# Design review: a nanobody against an Archaeoglobi PRC-barrel domain protein

The starting design is a 126-residue nanobody: QVQLVETGGGLVQPGGSLRLSCTASGFLLFLADARWVRQAPGKGLEWLSGITGLEGYTTYADSVKGRFTISRDNAKNTLYLQMNSLQPDDTAVYFCAADLGGGGKSPGTFSPSDYWGQGTQVTVSS

Its target is a PRC-barrel domain protein from Archaeoglobi: MIGEISTLLGLKVYTDEGRYVGVVKDLVLDVENRRIKSLAISDYNKTLINSKAKGVLIPYRLVKAVGDIVIVKDVFKAKKEED

In silico complex, binder last:
């Protein structure tokens, strides 16, 4: 568990549609259940995430794969309108 | 950091209406299961309404069903509670709360591990 946590820090996050999301800066843990609750994302894609905060939390339940990058489900609707 | 800030409380006459707002920062509200909870003077916390992340499925406690409406504006990252037909026993501090990491939630629940706002006072008095 501890090794898996440190492996996530600094990884780039992309959606399963190939859109860049941001970089994992930190993690929010659920200590009682021994699991990762959220990823704290920095340097995020402002087209996908309209926020002024330095970091934004992404729920860990959206993570589909972790390797050299983190892949999350693409739930961002910024370009759904086809404009 | 993560923050929830409620606004819109105040004094209203019986039968009146108020709209509460809860603005989130540090996370995307549409990814969270969000809820409104109140605490009347001298009483415990009462869950009122919830909206699920992504799909936006809404639920209501029987005590407010038909009178209160939960909604959110994803562009403004803001949760709302429209309260109609207010009565004196609706007097309470109203809180918004959000759960980001629990996954599948029960609509009628809340937890100390949710993120919570500071609350806004609603007083219904003639």

With each chain numbered sequentially, binder G26 in CDR1 forms a backbone-to-backbone hydrogen bond with target L57, against which framework V2 and CDR3 residues L100 and Y115 also pack. Binder L28 rests on target I49, binder L31 on target P59 and L62, and binder F30 and L54 on target V75. Backbone hydrogen bonds link binder L31 and L100 to target R61, and binder S113 to target K37.

All structures and binding outcomes here are computational estimates, and none has been measured. Each design modifies the baseline, the best binder so far, and substitutions carry forward only where stated.

## L100->F and Y115->F

Both original CDR3 residues touch target L57. With phenylalanine at each position, predicted affinity holds steady. Both keep that contact, and binder F100 also reaches target S38 and P59, so wider contact alone seems insufficient.

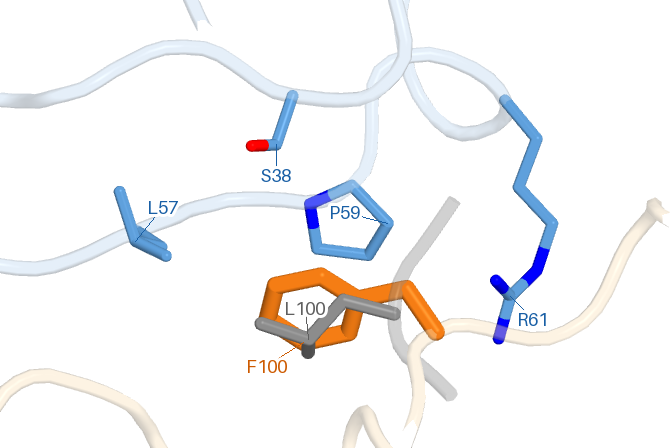
L100->F near target S38, L57, P59 and R61, with the old side chain gray, the new one orange and target residues blue. Each close-up shows one of several predicted models, with close polar atoms joined by dashes; the description keeps to bonds found in a majority of the models.

## G26->I and F30->L

Binder G26 bonds to the backbone of target L57, while binder F30 lies against target V75. In silico, this variant's affinity declines relative to the baseline. Its placement is too uncertain to describe contacts, and neither substitution can be blamed alone.

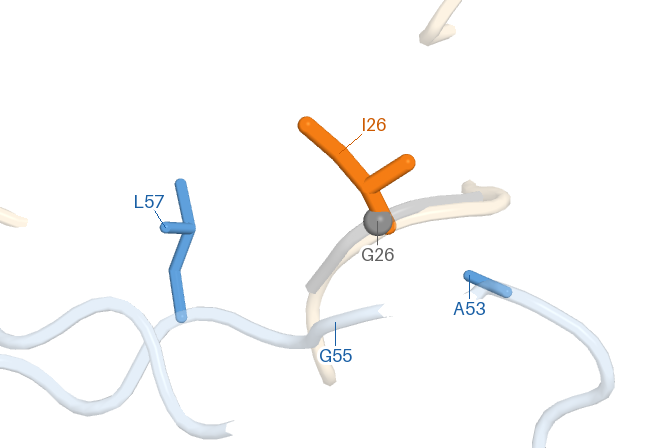
G26->I beside target A53, G55 and L57.

## G103->D and K105->S

Neither original CDR3 residue touches the target consistently. If both substitutions are applied, binding is expected to stay flat. The loop appears to tolerate a more negative charge, though there is no reliable structure to show how.

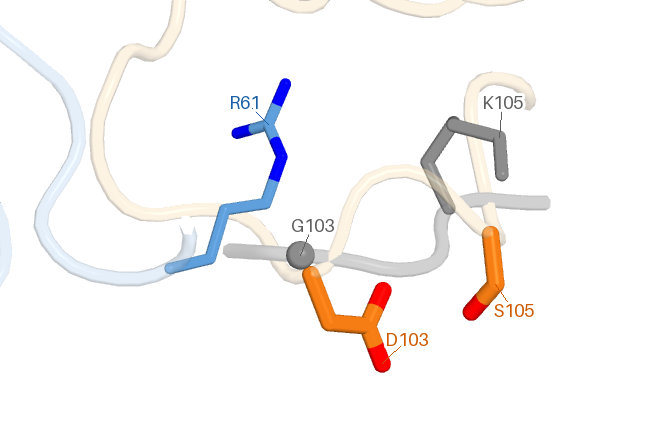
G103->D and K105->S with target R61.

## L28->F

Binder L28 sits against target I49. With phenylalanine there, the modelled complex seems more loosely bound. The ring may fit less well than leucine, but its position is uncertain, so contacts cannot confirm this.

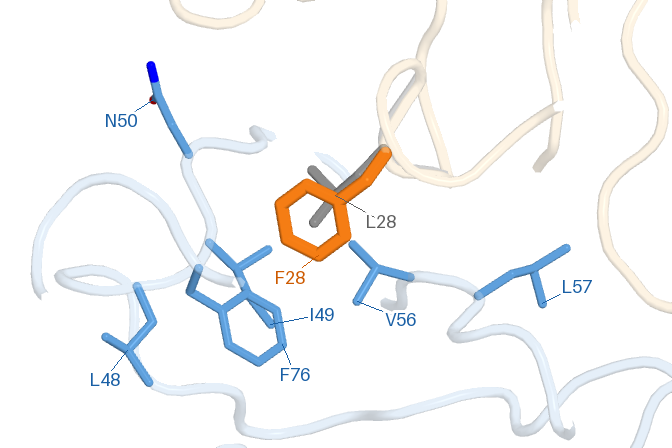
L28->F among target L48, I49, V56 and F76.

## S113->Q

Binder S113 in CDR3 makes a backbone hydrogen bond to target K37. Lengthening it to glutamine tends to leave predicted binding alone. Binder Q113 only grazes target E32 and K37, while binder L100 gains contact with target P59. These changes may be minor or may cancel.

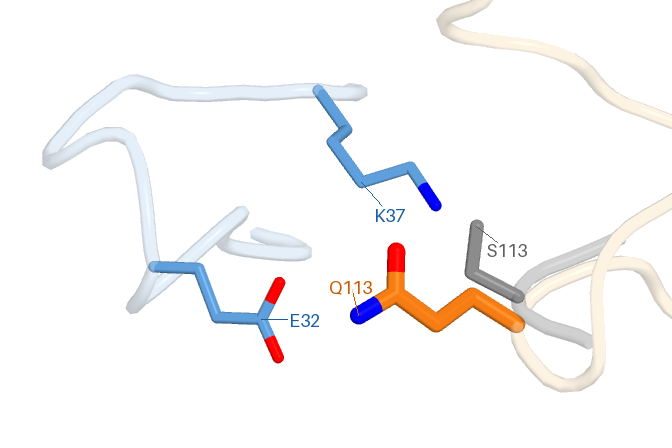
S113->Q near target E32 and K37.

## L100->V

Binder L100 contacts target L57 and bonds through its backbone to target R61. The prediction is that valine strengthens binding greatly, and this design becomes the baseline.

Binder V100 lies against target L57 and P59. The backbone bonds from binder positions 31 and 100 to target R61 disappear, while binder G101 gains one to target R35. A short side chain branched close to the backbone probably seats CDR3 in a way that neither leucine nor phenylalanine does.

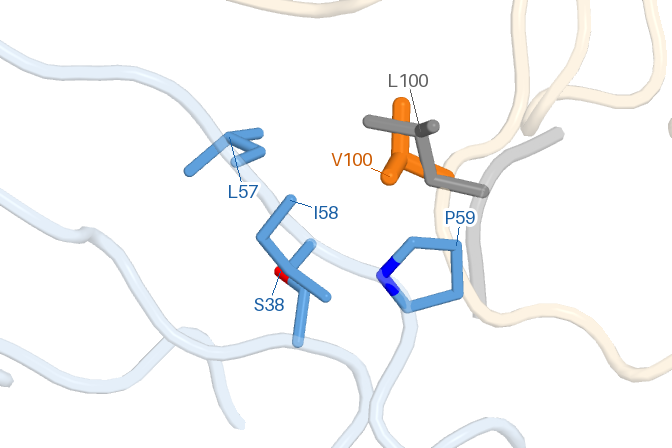
L100->V beside target S38, L57, I58 and P59.

## G26->W and G103->W

Binder G26 pairs with target L57, whereas binder G103 has no stable partner. When both become tryptophan, computed affinity falls. Binder W26 meets target G55 and binder W103 meets target R35, but backbone bonds to target L57 and R35 are lost, along with some packing by binder V2 and L31. The bulky rings may displace the loops.

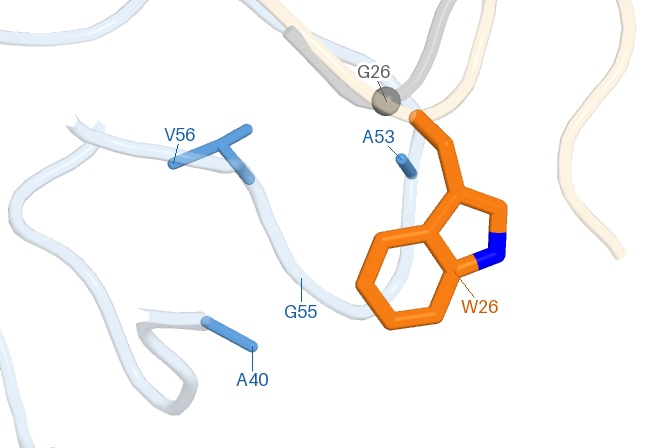
G26->W near target A40, A53, G55 and V56.

## D99->Y

In the baseline, D99 of CDR3 forms a salt bridge with target K37. In silico, the tyrosine variant's affinity declines. The ring leans on the lysine without pairing with its charge, and binder G101 loses its bond to target R35. This site likely prefers an acid.

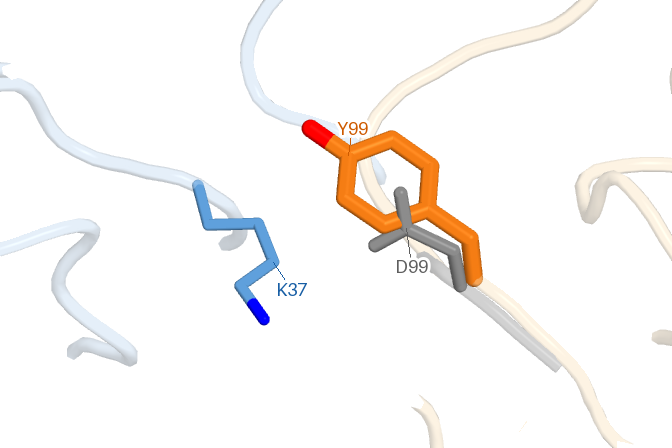
D99->Y beside target K37.

## F30->Y and G53->E

Binder F30 now only brushes target V75 and F76, and G53 in CDR2 scarcely reaches target R61. If both are substituted, predicted binding goes up, and the pair carries forward.

Binder Y30 rests on target F76 and K77 and hydrogen-bonds to the latter's backbone, while binder E53 forms a salt bridge with target R61. The added hydroxyl, the added charge or both could account for the gain.

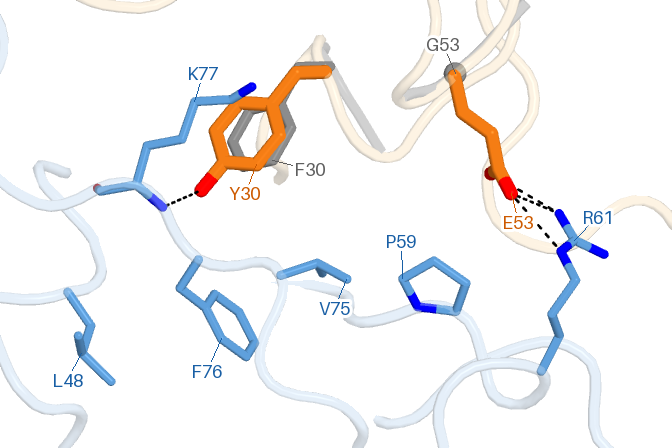
F30->Y and G53->E with target R61, V75, F76 and K77.

## Y30->F and E53->A

Binder Y30 and E53 engage target K77 and R61, respectively. With their polar groups removed, the modelled complex seems looser. Binder F30 settles on target V75, and binder A53 hardly meets target R61. Losing the hydrogen bond, the salt bridge or both is the likely cause.

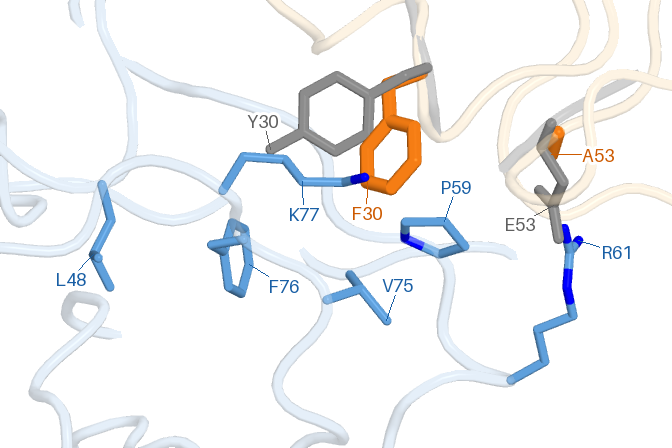
Y30->F and E53->A with target R61, V75, F76 and K77.

## E53->W and D99->E

Binder E53 and D99 form salt bridges with target R61 and K37, respectively. Substituting both improves predicted binding, making this design the baseline.

Binder W53 trades its salt bridge for packing across target P59, R61 and L62, a surface that plausibly suits a broad aromatic ring. The longer binder E99 keeps the bridge to target K37 and also lies against that residue. Either substitution may contribute.

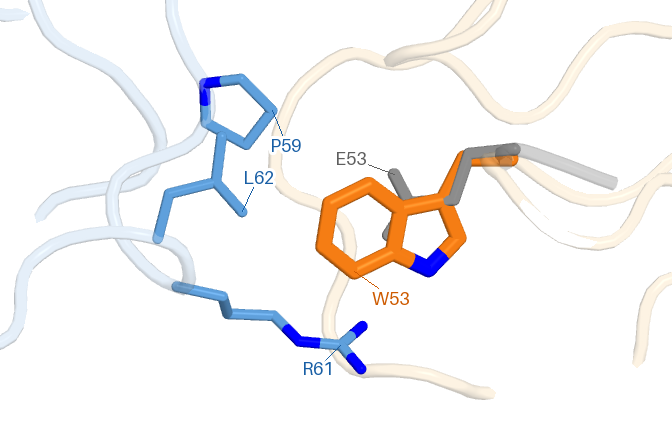
E53->W beside target P59, R61 and L62.

## W53->A and P107->V

Binder W53 covers target P59, R61 and L62, while P107 in CDR3 makes no lasting contact. The expectation is that these substitutions weaken binding. Binder A53 only skims target R61 and binder V107 remains unengaged. Lost ring packing is a likely reason, though removing proline could also alter the loop.

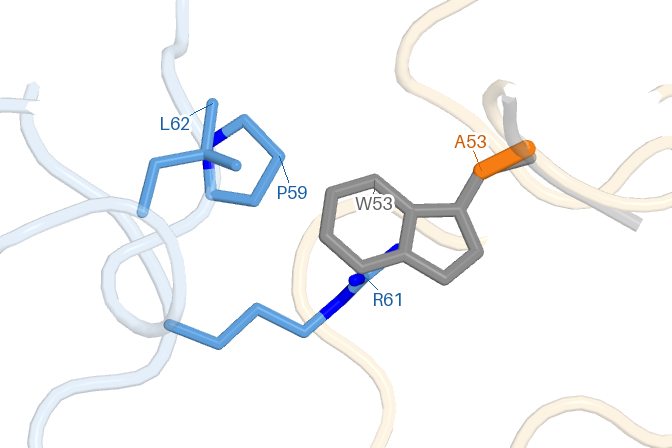
W53->A near target P59, R61 and L62.

## W53->A and V100->L

Binder W53 and V100 share target P59, and the valine also touches target L57. With alanine and leucine in their places, computed affinity falls sharply. Binder L100 keeps valine's partners, but the ring's packing is gone and binder E99 loses its hold on target K37. Leucine may shift the neighbouring acid out of position.

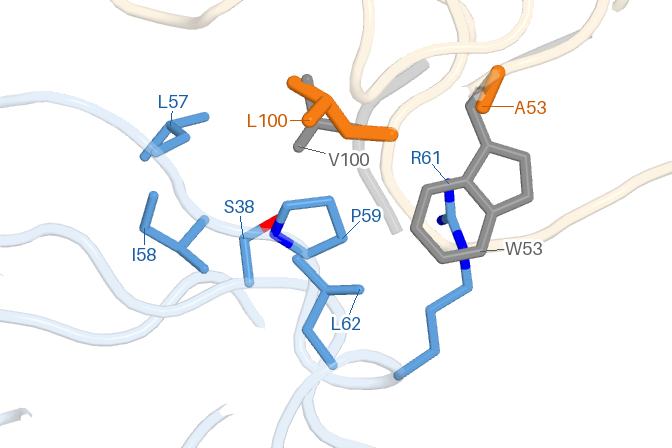
W53->A and V100->L with target L57, P59, R61 and L62.

## G26->L

Binder G26 supplies the backbone pairing with target L57. In silico, the leucine variant's affinity drops below the baseline's. The bond survives, but binder F27 replaces binder V2 against target L57, and binder S25 gains a backbone bond to target S51. A side chain here seems to force a less favorable local arrangement.

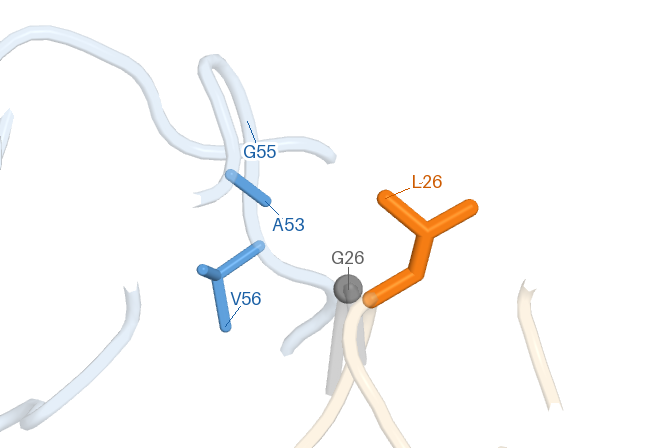
G26->L beside target A53, G55 and V56.

## Y30->F and V100->L

Binder Y30 bonds to target K77, and binder V100 touches target L57 and P59. If both revert to their starting residues, binding is predicted to go down. Binder F30 moves to target V75 and F76 without the bond. Binder L100 retains its packing, yet binder W53 leaves target P59 and binder E99 again leaves target K37, suggesting that leucine disturbs its surroundings.

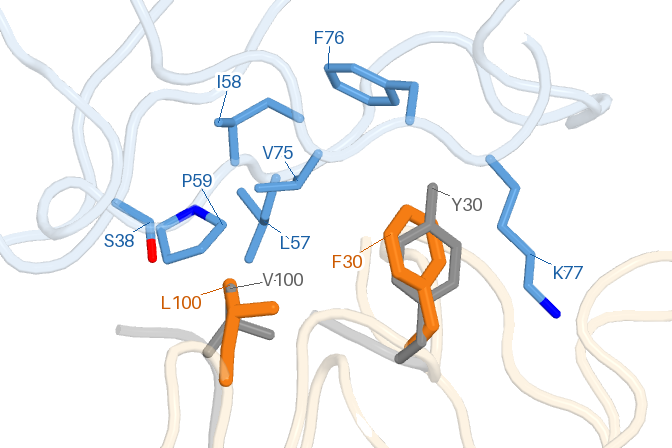
Y30->F and V100->L with target L57, P59, V75, F76 and K77.

## W53->A

Binder W53 spans target P59, R61 and L62. With alanine as the only substitution, the modelled complex seems more loosely bound. Just a faint contact with target R61 remains at this position, supporting the inference that the ring's packing matters in its own right.

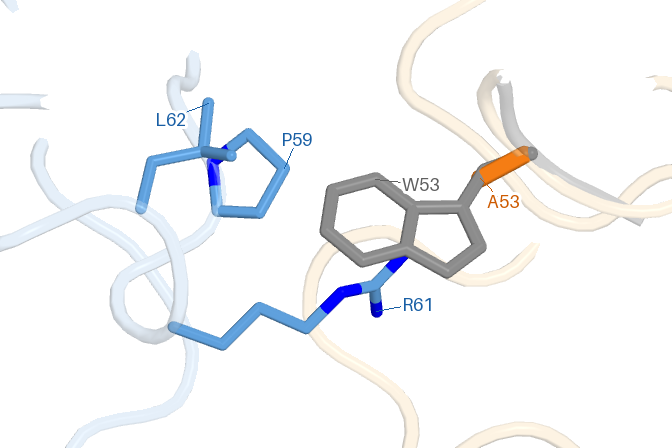
W53->A with target P59, R61 and L62.

## Y30->W and G102->Q

Binder Y30 bonds to target K77, and the backbone of G102 in CDR3 bonds to target R61. Replacing both worsens predicted binding greatly. Binder Q102 keeps its bond, but binder W30 shifts to target V75 and F76, and binder G101 loses target R35. The missing hydroxyl and a less flexible CDR3 may both play a part.

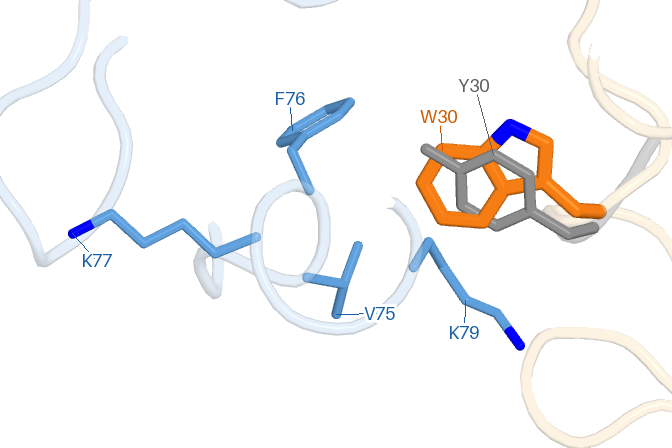
Y30->W near target V75, F76, K77 and K79.

## Y30->F and W53->A

Binder Y30 holds target K77, while binder W53 covers target P59, R61 and L62. The prediction is that this pair weakens binding severely. Binder F30 turns to target V75, and binder A53 makes little contact. The drop is larger than for W53->A alone, which suggests that the tyrosine hydroxyl contributes too.

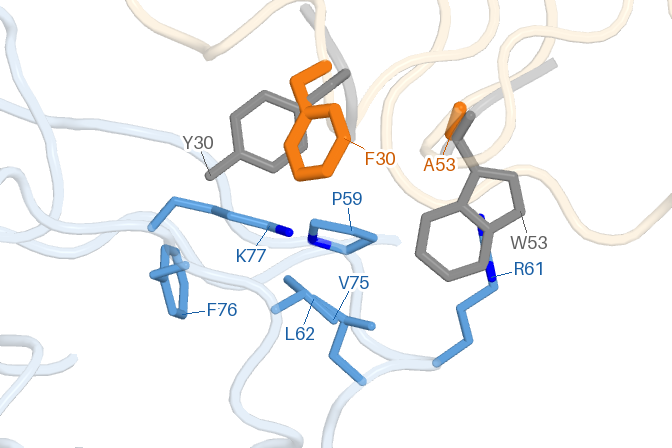
Y30->F and W53->A with target P59, R61, L62, V75 and K77.

## Y30->W and Y115->V

Binder Y30 engages target K77, and binder Y115 rests on target L57. After both substitutions, computed affinity falls steeply. Binder W30 lies on target V75 and F76 without the hydrogen bond, and binder V115 has no consistent contact, probably because it is too short. Their separate costs are unknown.

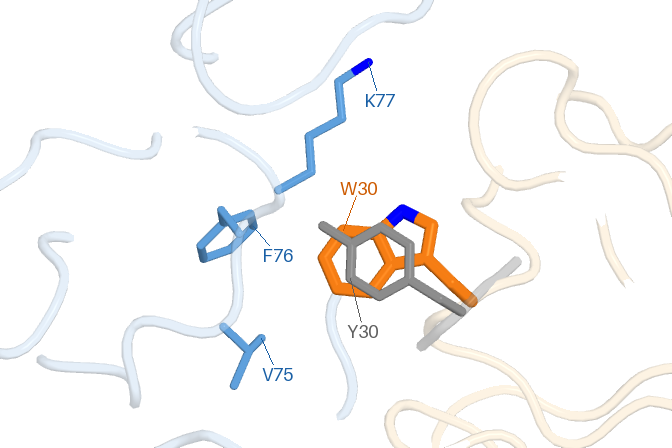
Y30->W beside target V75, F76 and K77.

## What the predictions favor

The best design overall carries F30->Y, G53->W, D99->E and L100->V. It is predicted to bind far better than the start, with a confidently modelled interface.

Its sequence is: QVQLVETGGGLVQPGGSLRLSCTASGFLLYLADARWVRQAPGKGLEWLSGITWLEGYTTYADSVKGRFTISRDNAKNTLYLQMNSLQPDDTAVYFCAAEVGGGGKSPGTFSPSDYWGQGTQVTVSS

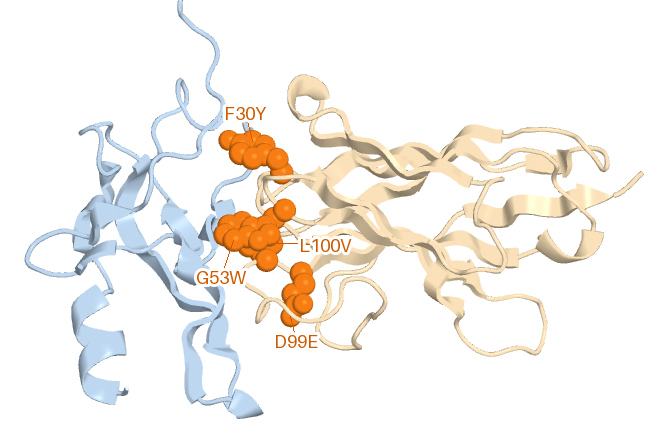
The final complex, with the target pale blue, the binder pale orange and side chains that differ from the start as orange spheres.

The predictions favor a nonpolar centre around target L57, P59 and L62, supplied by binder V2, L31, W53, V100 and Y115. Single substitutions support compact, branched valine at binder position 100 and tryptophan over alanine at 53. Beside this centre, binder L28 meets target I49 and F76, and binder L54 meets target V75. Binder V2, L31 and L54 remain untested.

The favored polar partners are tyrosine at binder position 30, for the backbone of target K77, and an acid at binder position 99, for target K37. Glutamate's advantage over aspartate is not isolated. Binder glycines 26, 101 and 102 add backbone bonds to target L57, R35 and R61, respectively.

In the binder, the predictions argue against bulky residues at 26, phenylalanine at 28, tyrosine at 99 and a return to leucine at 100. Paired substitutions also caution against replacing Y30 with another aromatic residue or shortening Y115. Added bulk appears most useful where it leaves the backbone bonds and the salt bridge to target K37 intact.